# Mutating an antibody Fv against a family 52 carbohydrate-binding module

The target was a carbohydrate-binding module family 52 protein from Pleosporales.

Target sequence (residues cited without a prefix): MKLLAILSALPFLAAAEDLVWCGNARYYPSKYTCFDGFLCPKTNGEVYLKCGTACYSTRTYYCDSNQQLQIYKPGPEPILYCGGQPYYPSKYACYDTNFLCPILNGSPTLRCDKACYNPNEYSCVNGKLSKPT

Starting Fv (heavy chain H: and light chain L:, each numbered sequentially): VH: DVQLQESGPSLVKPSQTLSLTCSVTGDSITYGYWSWIRKFPGNRLEYMGYVLNEDRTYYNPSLKSRISITRDTSKNQYYLDLNSVTTEDTATYYCANQYLDYWGQGTLVTVSA VL: DIVLTQSPATLSVTPGNSVSLSCRASQSVDFELHWYQQKSHESPRLLIKYASFLDSGIPSRFRGRGRGTRFRLSINSVETEDFGMYFCQQDHSDLITFGGGTKLEIK

Computed backbone of the complex, before any changes:
């Protein structure tokens, strides 16, 4: 009797996601992204990036080369530089001062080692892509 | 690619309200700045104002309280209302995206008795 | 308001020759000066942003330069498709303003 009830409950327990360390905090990779010990949320599939001490939406803001959060203004898009490479902040995000990853349909991709990945489909742990459970 | 298209009446009588619609495809108006610009006879361009998220607005001081820019994100449209028009408001009216790199084709509005 | 003064008002040129258009700002706009082309019955087309960066798809015969209050748009070897109005625009201040335009026409 207990084994049949346990079998019915196992599907819900097996869906539990493992916690991962980010600095001194643990987090669910489906709910947050870790930026060198700093957590930014994933809200309704929108991935927030880190700029200075803030998390921001790439749909409304961009992070300048001084880690200052900037709001878009009417007028031509600003040109930023990532390791000497020019880019538009609506099309790319710059990681580690020199690594560009594209923003696709308003959704940022993140750096994992030498590649860019969709953080809604994968996580990056120790430089390796893994699929959240 | 973003596409914008103005629609509304081409003739408005003095003292009436000029009302225009901008229909946007290829991008969502939920975020960013959505602008109205007009070009007078004689080729002078005037930035009129914008609407952005949470329905915040900016208006050219020359238009003061005559102008209203609103939006309906469910229809992906935004609107221009210009009150108490005179013949000096005769112009081609454009809507434009946040970066001012995509403009509607423009609609000529004539203010005449 | 920042006033942008364009000169000359009209510029007549034979295709193949080069031209230069001027835009002067009433106060510094740093590099926040942009150039648009508008042909008859068309909407404005962004050409150059931040004084010197060509927008995507703009031919390299277009060049911009300047900083602060004085800006120039140059067209090397004008082609027949280049005739029309040219406007400068600033967004340094809270109110976007445009220059009065230069009409480029065939000589």
């Amino acid at each position: 009797m207990k084994l049949l009830a346990i079998l019915s409950a196992l599907p819900f327990l097996a869906a539990a996601e493992d916690l991962v360390w980010c600095g001194n905090a643990r987090y669910y990779p489906s709910k947050y992204t870790c930026f060198d010990g700093f957590l930014c949320p994933k809200t309704n599939g929108e991935v927030y990036l880190k700029c200075g001490t803030a998390c921001y939406s790439t749909r409304t803001y961009y992070c300048d080369s001084n880690q200052q959060l900037q709001i878009y203004k009417p007028g031509p898009e600003p040109i930023l530089y990532c390791g000497g490479q020019p880019y538009y902040p609506s099309k790319y995000a710059c990681y580690d001062t020199n690594f560009l990853c594209p923003i696709l349909n308003g959704s940022p991709t993140l750096r994992c080692d030498k590649a860019c990945y969709n953080p809604n489909e994968y996580s990056c742990v120790n430089g390796k892509l893994s699929k959240p459970t | 690619d973003v596409q914008l298209q103005e629609s509304g009446p081409s003739l408005v009588k003095p003292s009436q309200t000029l009302s225009l619609t901008c229909s946007v495809t290829g991008d969502s108006i939920t975020y960013g700045y959505w602008s109205w610009i007009r070009k007078f006879p004689g080729n002078r361009l005037e930035y009129m104002g914008y609407v952005l998220n949470e329905d915040r607005t900016y208006y050219n001081p020359s238009l003061k309280s005559r102008i209203s820019i609103t939006r309906d994100t469910s229809k992906n449209q935004y609107y221009l209302d210009l009150n108490s028009v005179t013949t000096e408001d005769t112009a081609t009216y454009y809507c434009a995206n946040q970066y001012l790199d995509y403009w509607g084709q423009g609609t000529l509005v004539t203010v005449s008795a | 308001d920042i006033v942008l003064t364009q000169s000359p008002a009209t510029l007549s040129v034979t295709p193949g020759n080069s031209v230069s258009l001027s835009c002067r700002a009433s106060q510094s706009v740093d590099f926040e000066l942009h150039w648009y082309q508008q042909k008859s019955h068309e909407s404005p087309r962004l050409l150059i942003k931040y004084a010197s960066f060509l927008d995507s798809g703009i031919p390299s015969r277009f060049r911009g330069r300047g900083r602060g209050t004085r800006f120039r748009l140059s067209i090397n070897s004008v082609e027949t498709e280049d005739f029309g109005m040219y406007f400068c625009q600033q967004d340094h201040s809270d109110l976007i303003t445009f220059g009065g335009g230069t009409k480029l026409e065939i000589k």

All structures and mutation effects were computed rather than measured, with each effect inferred from how a structure prediction model scored the interface.

## 1. L:H34T + L:Y50R

Predicted binding was weaker with L:H34T + L:Y50R than for the starting design. The mutations replaced rings in CDR-L1 and CDR-L2 with a small polar side chain and a long cationic one. The model could not place either Fv on the target with confidence, so no contacts explained the difference. The starting sequence remained the best design so far.

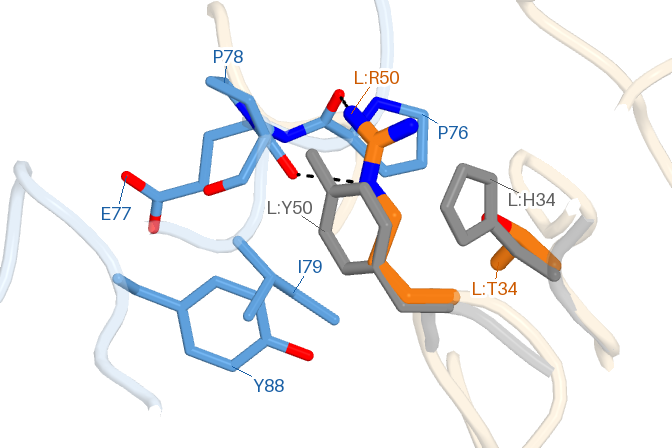
L:H34T + L:Y50R near target P76, E77, P78, I79 and Y88, with the old binder laid onto the new pose, old side chains in gray, new ones in orange and target residues in blue. The close-ups each come from a single predicted structure, whose polar contacts are dashed; the text counts only contacts that most of the models share.

## 2. H:Y99N

H:Y99N, in CDR-H3, made the Fv far more likely to bind, by the model, and was carried forward. With tyrosine there had been no reliable pose, whereas asparagine sat in a defined complex, just grazing target G75, P76 and E77. Such light contact hardly accounted for so large a gain. Possibly the bulky ring had kept this stretch of the target from settling against CDR-H3, and a short polar side chain left it room.

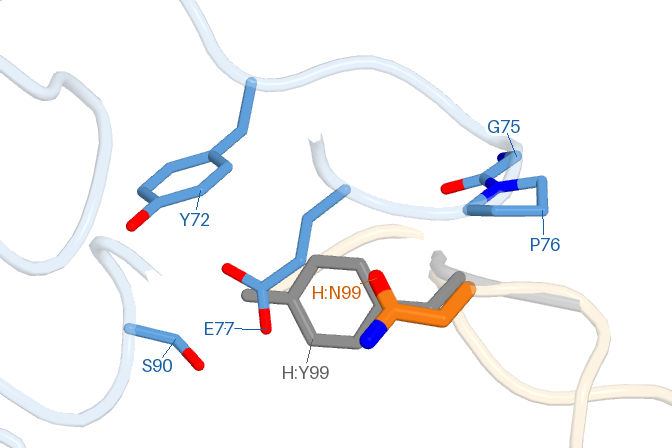
H:Y99N with target Y72, G75, P76, E77 and S90.

## 3. H:Y31W + H:N99V

The variant H:Y31W + H:N99V was far inferior by the score to the best design so far and was dropped. In CDR-H1, H:Y31 had rested against target R59. Tryptophan kept that contact, hydrogen-bonded to the R59 backbone and reached Y72, S90, N105 and G106. H:V99 lay against E77, which the asparagine had only brushed, while L:F53 lost its contact with I79.

Broader heavy-chain contact therefore did not make a better interface. The indole may have shifted the Fv at the light chain's expense, or branched, nonpolar valine may have suited E77 poorly. The variant did not separate these possibilities.

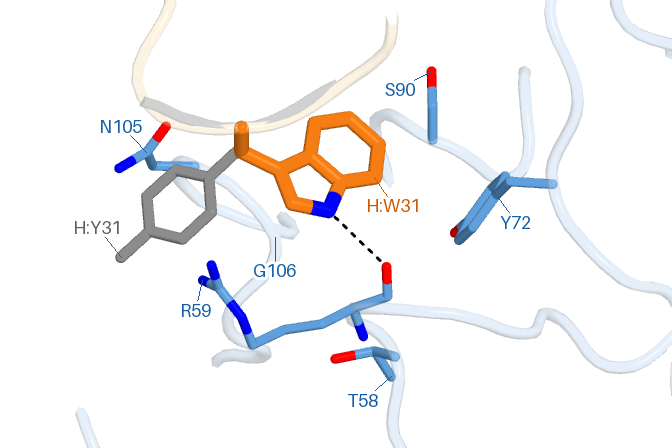
H:Y31W with target R59, Y72, S90, N105 and G106, the old binder laid onto the new pose.

## 4. H:Y31F + H:Y50F

Together, H:Y31F + H:Y50F were predicted to be severely damaging, and both tyrosines stayed. H:Y31 had contacted target R59 and H:Y50, in CDR-H2, had contacted P74, but with phenylalanines the model found no convincing complex. Only the hydroxyls had been removed, which suggested that at least one mattered, although neither had shown a hydrogen bond to the target at this stage.

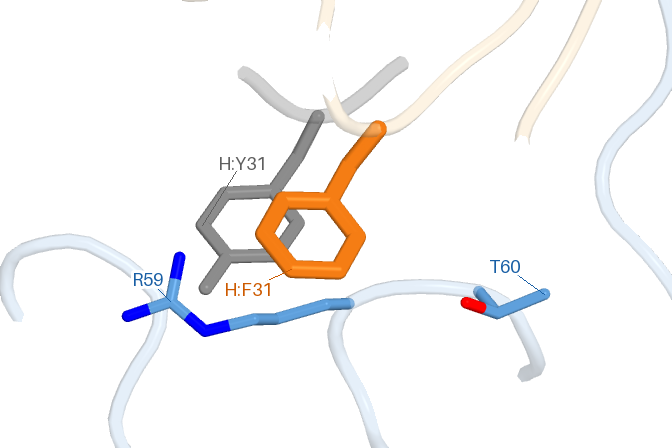
H:Y31F beside target R59 and T60.

## 5. L:K49R + L:F53Y

With L:K49R + L:F53Y, predicted binding was stronger, and this variant became the best design so far. The framework residue L:K49 had touched target P76 and hydrogen-bonded to Y88. Arginine lay against P76, I79 and Y88 and made its hydrogen bond to the E77 backbone instead. In CDR-L2, L:Y53 met I79 as the phenylalanine had, while L:Y50 gave up its packing against P76.

A flat guanidinium group can lie along rings while donating hydrogen bonds, which seemed a good match for this patch. The contacts pointed to the arginine, but neither mutation was tested alone.

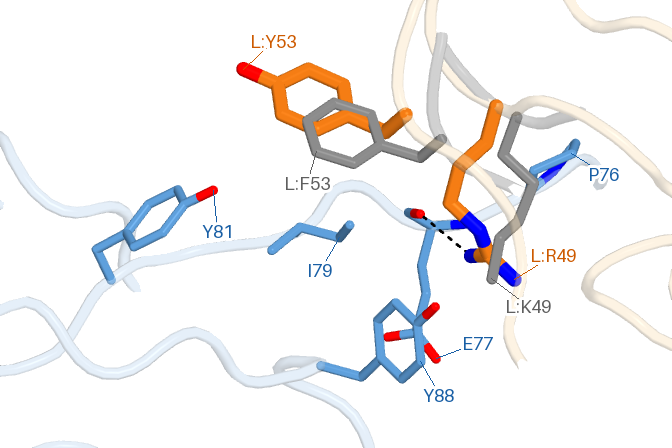
L:K49R + L:F53Y with target P76, E77, I79, Y81 and Y88.

## 6. H:Y33A + L:Y53H

H:Y33A + L:Y53H left the Fv much less likely to bind, by the model, and was not kept. H:Y33, in CDR-H1, had run along target Y72, K73 and P74 and hydrogen-bonded to the Y72 backbone. Alanine reached only P74. Histidine at L:53 lost I79 and found no consistent partner.

Elsewhere, the salt bridges from L:E32 and L:D91 to K73 disappeared, and new contacts of H:Y47 with P74 and H:Q98 with Y72 did not compensate. The H:Y33 ring plausibly helped position K73 for the light chain, though the histidine could have shared the blame.

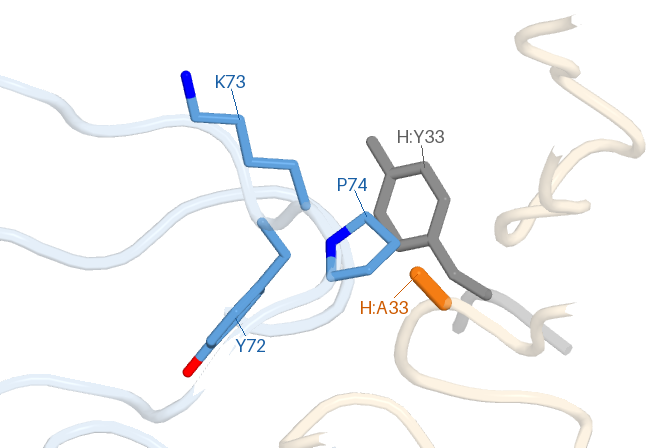
H:Y33A with target Y72, K73 and P74.

## 7. H:Y50F + L:D91F

Predicted binding became much weaker with H:Y50F + L:D91F, so the best design so far stood. H:Y50 had leaned on target P74, and L:D91, in CDR-L3, had held K73 through a backbone hydrogen bond and a salt bridge. The variant had no dependable pose. A large nonpolar ring would probably be a poor neighbour for that lysine, but H:Y50F had also been present when the pose dissolved in variant 4 and could have contributed both times.

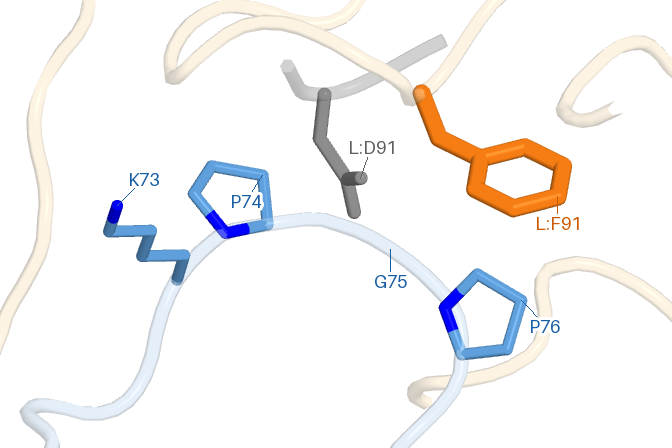
L:D91F with target K73, P74, G75 and P76.

## 8. H:Y33W + L:D55L

The pair H:Y33W + L:D55L was predicted to be highly damaging and was discarded. H:Y33 had engaged target Y72 through P74, whereas L:D55, in CDR-L2, had only skimmed Y88. After the mutations the model could no longer dock the Fv with confidence. Taken with variant 6, this suggested that H:33 needed tyrosine's particular size and hydroxyl, though both the smaller and the larger replacement came with a second mutation.

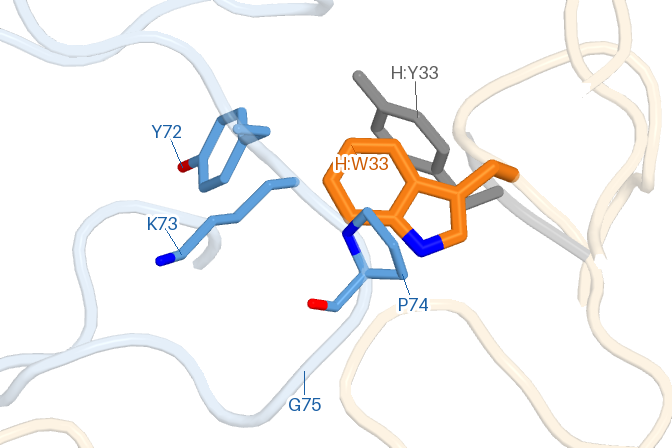
H:Y33W with target Y72, K73, P74 and G75, the variant laid onto the earlier design's pose.

## 9. H:L100F + L:D91T

The pair H:L100F + L:D91T was predicted to be advantageous, and both mutations were carried forward. In CDR-H3, phenylalanine covered target G75 as leucine had. Threonine at L:91 retained the backbone hydrogen bond to K73 but gave up the salt bridge, and L:R49 lost touch with I79.

A charge at L:91 was thus dispensable, perhaps because L:E32 could still pair with K73. Glycine leaves its backbone exposed, and a flat ring may have fitted over it better than leucine. The contacts alone did not explain the gain or show which mutation supplied it.

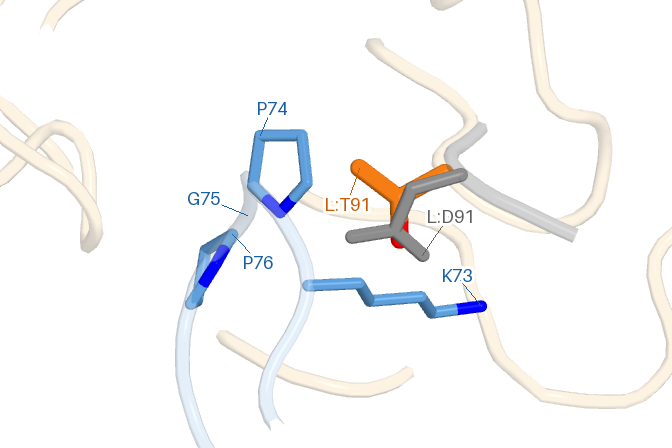
L:D91T with target K73, P74, G75 and P76.

## 10. L:I96T

On its own, L:I96T weakened predicted binding, and the isoleucine was retained. This CDR-L3 side chain had nestled against target P74, whereas threonine made no lasting contact with the target. The proline ring offers a nonpolar face, and a shorter, more polar side chain probably left part of it uncovered.

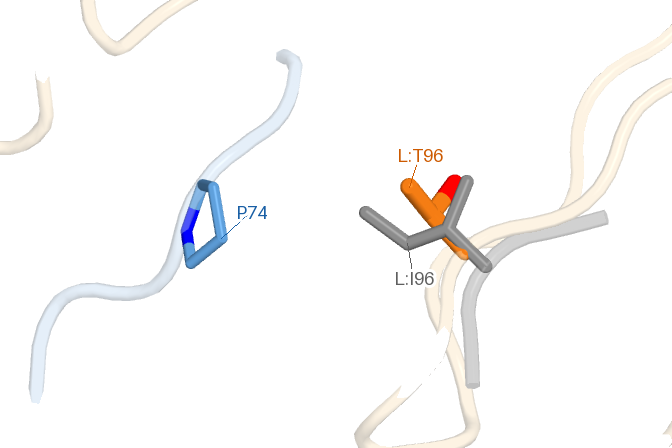
L:I96T beside target P74.

## 11. L:R49I

L:R49I was inferior by the score to the best design so far, which kept its arginine. Isoleucine preserved the contacts with target P76 and Y88 and added I79, but it could not replace the arginine's hydrogen bond to the E77 backbone. H:N99 also lost a hydrogen bond that it had by then formed to the backbone of E77. Satisfying these backbone polar groups appeared to be worth more than extra hydrophobic contact.

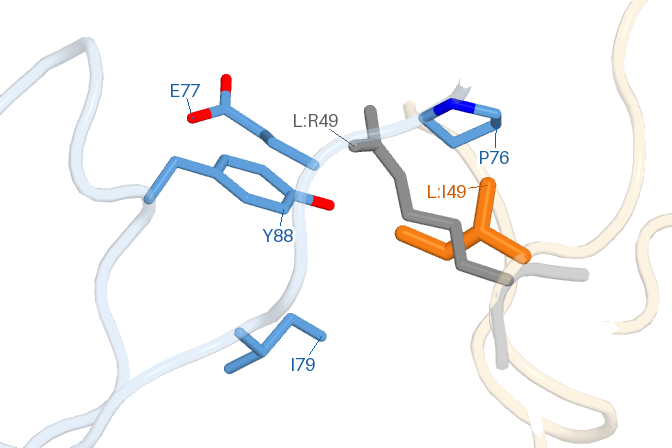
L:R49I with target P76, E77, I79 and Y88.

## 12. L:Y50H + L:I96L

L:Y50H + L:I96L was predicted to be tolerated, scoring about level with the best design so far without replacing it. L:Y50 had hydrogen-bonded to the backbone of target P76 and lain against E77 and P78. Histidine kept the hydrogen bond and the P78 contact but lost E77. Leucine at L:96 still reached P74, unlike the earlier threonine, consistent with a need for a hydrophobic side chain of about that size.

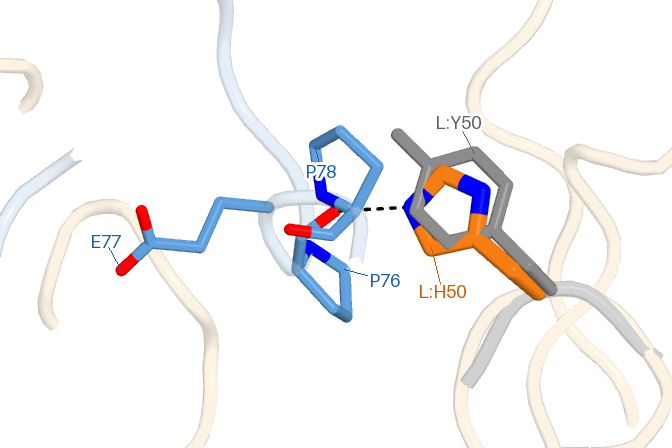
L:Y50H with target P76, E77 and P78.

## 13. L:Y50H

L:Y50H alone left predicted binding essentially unchanged and was not adopted. Histidine again reproduced the tyrosine's hydrogen bond to the target P76 backbone and its contact with P78, so the missing contact with E77 seemed to matter little. The result also implied that L:I96L had been roughly neutral in the previous variant.

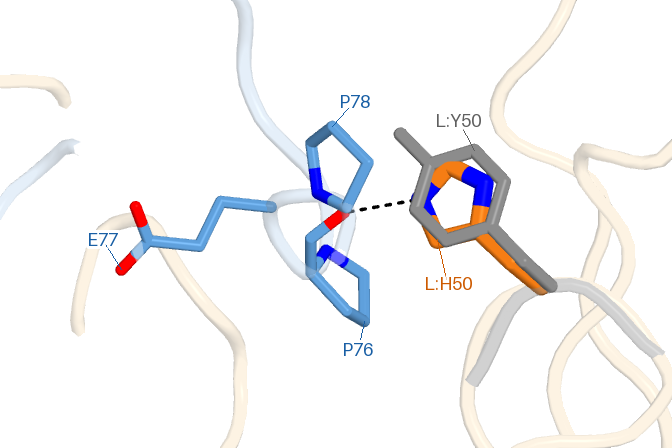
The single mutation L:Y50H beside target P76, E77 and P78.

## 14. L:H92K

With L:H92K the Fv was about as likely to bind as before, by the model, and the histidine stayed. Both side chains at this CDR-L3 position made only glancing contact with target K73. The site was probably too peripheral for an added positive charge to matter, even near a lysine.

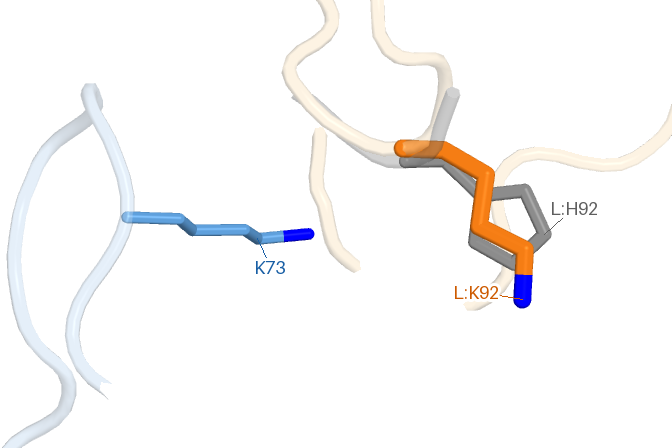
L:H92K beside target K73.

## The final design

The best design overall was variant 9, which carried H:Y99N + H:L100F + L:K49R + L:F53Y + L:D91T. It was far superior to the start by the score, and its interface was predicted with confidence.

Final sequence: VH: DVQLQESGPSLVKPSQTLSLTCSVTGDSITYGYWSWIRKFPGNRLEYMGYVLNEDRTYYNPSLKSRISITRDTSKNQYYLDLNSVTTEDTATYYCANQNFDYWGQGTLVTVSA VL: DIVLTQSPATLSVTPGNSVSLSCRASQSVDFELHWYQQKSHESPRLLIRYASYLDSGIPSRFRGRGRGTRFRLSINSVETEDFGMYFCQQTHSDLITFGGGTKLEIK

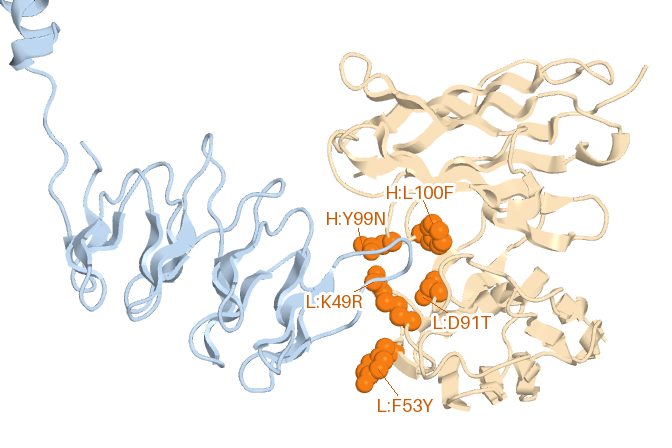
The whole final complex, with the target in pale blue, the binder in pale orange and side chains that differ from the start as orange spheres.

## What this target wanted from a binder

The predictions favored an Fv that held the target's proline-rich loop from Y72 to I79, covering its rings and hydrogen-bonding to its backbone. Tyrosines were preferred at H:33 along Y72 to P74, at H:50 against P74, and at H:31, which in the final model hydrogen-bonded to nearby R59. P74 also favored isoleucine or leucine at L:96. K73 took a salt bridge from L:E32 and a backbone hydrogen bond from L:91, where a small polar residue sufficed.

In the middle of the loop, G75 met the H:Q98 backbone and the H:F100 ring, and P76 lay against L:H34 and L:L46. Around E77 the model favored hydrogen-bonding side chains: arginine at L:49 and asparagine at H:99, the source of the largest gain. Either tyrosine or histidine served at L:50 for the P76 backbone, and the aromatic L:Y53 covered I79.

The predictions argued most directly against tyrosine at H:99, threonine at L:96 and isoleucine at L:49. With less certainty, because the mutations came in pairs, they also disfavored replacing the tyrosines at H:31, H:33 and H:50, or placing a bulky nonpolar ring at L:91 beside K73.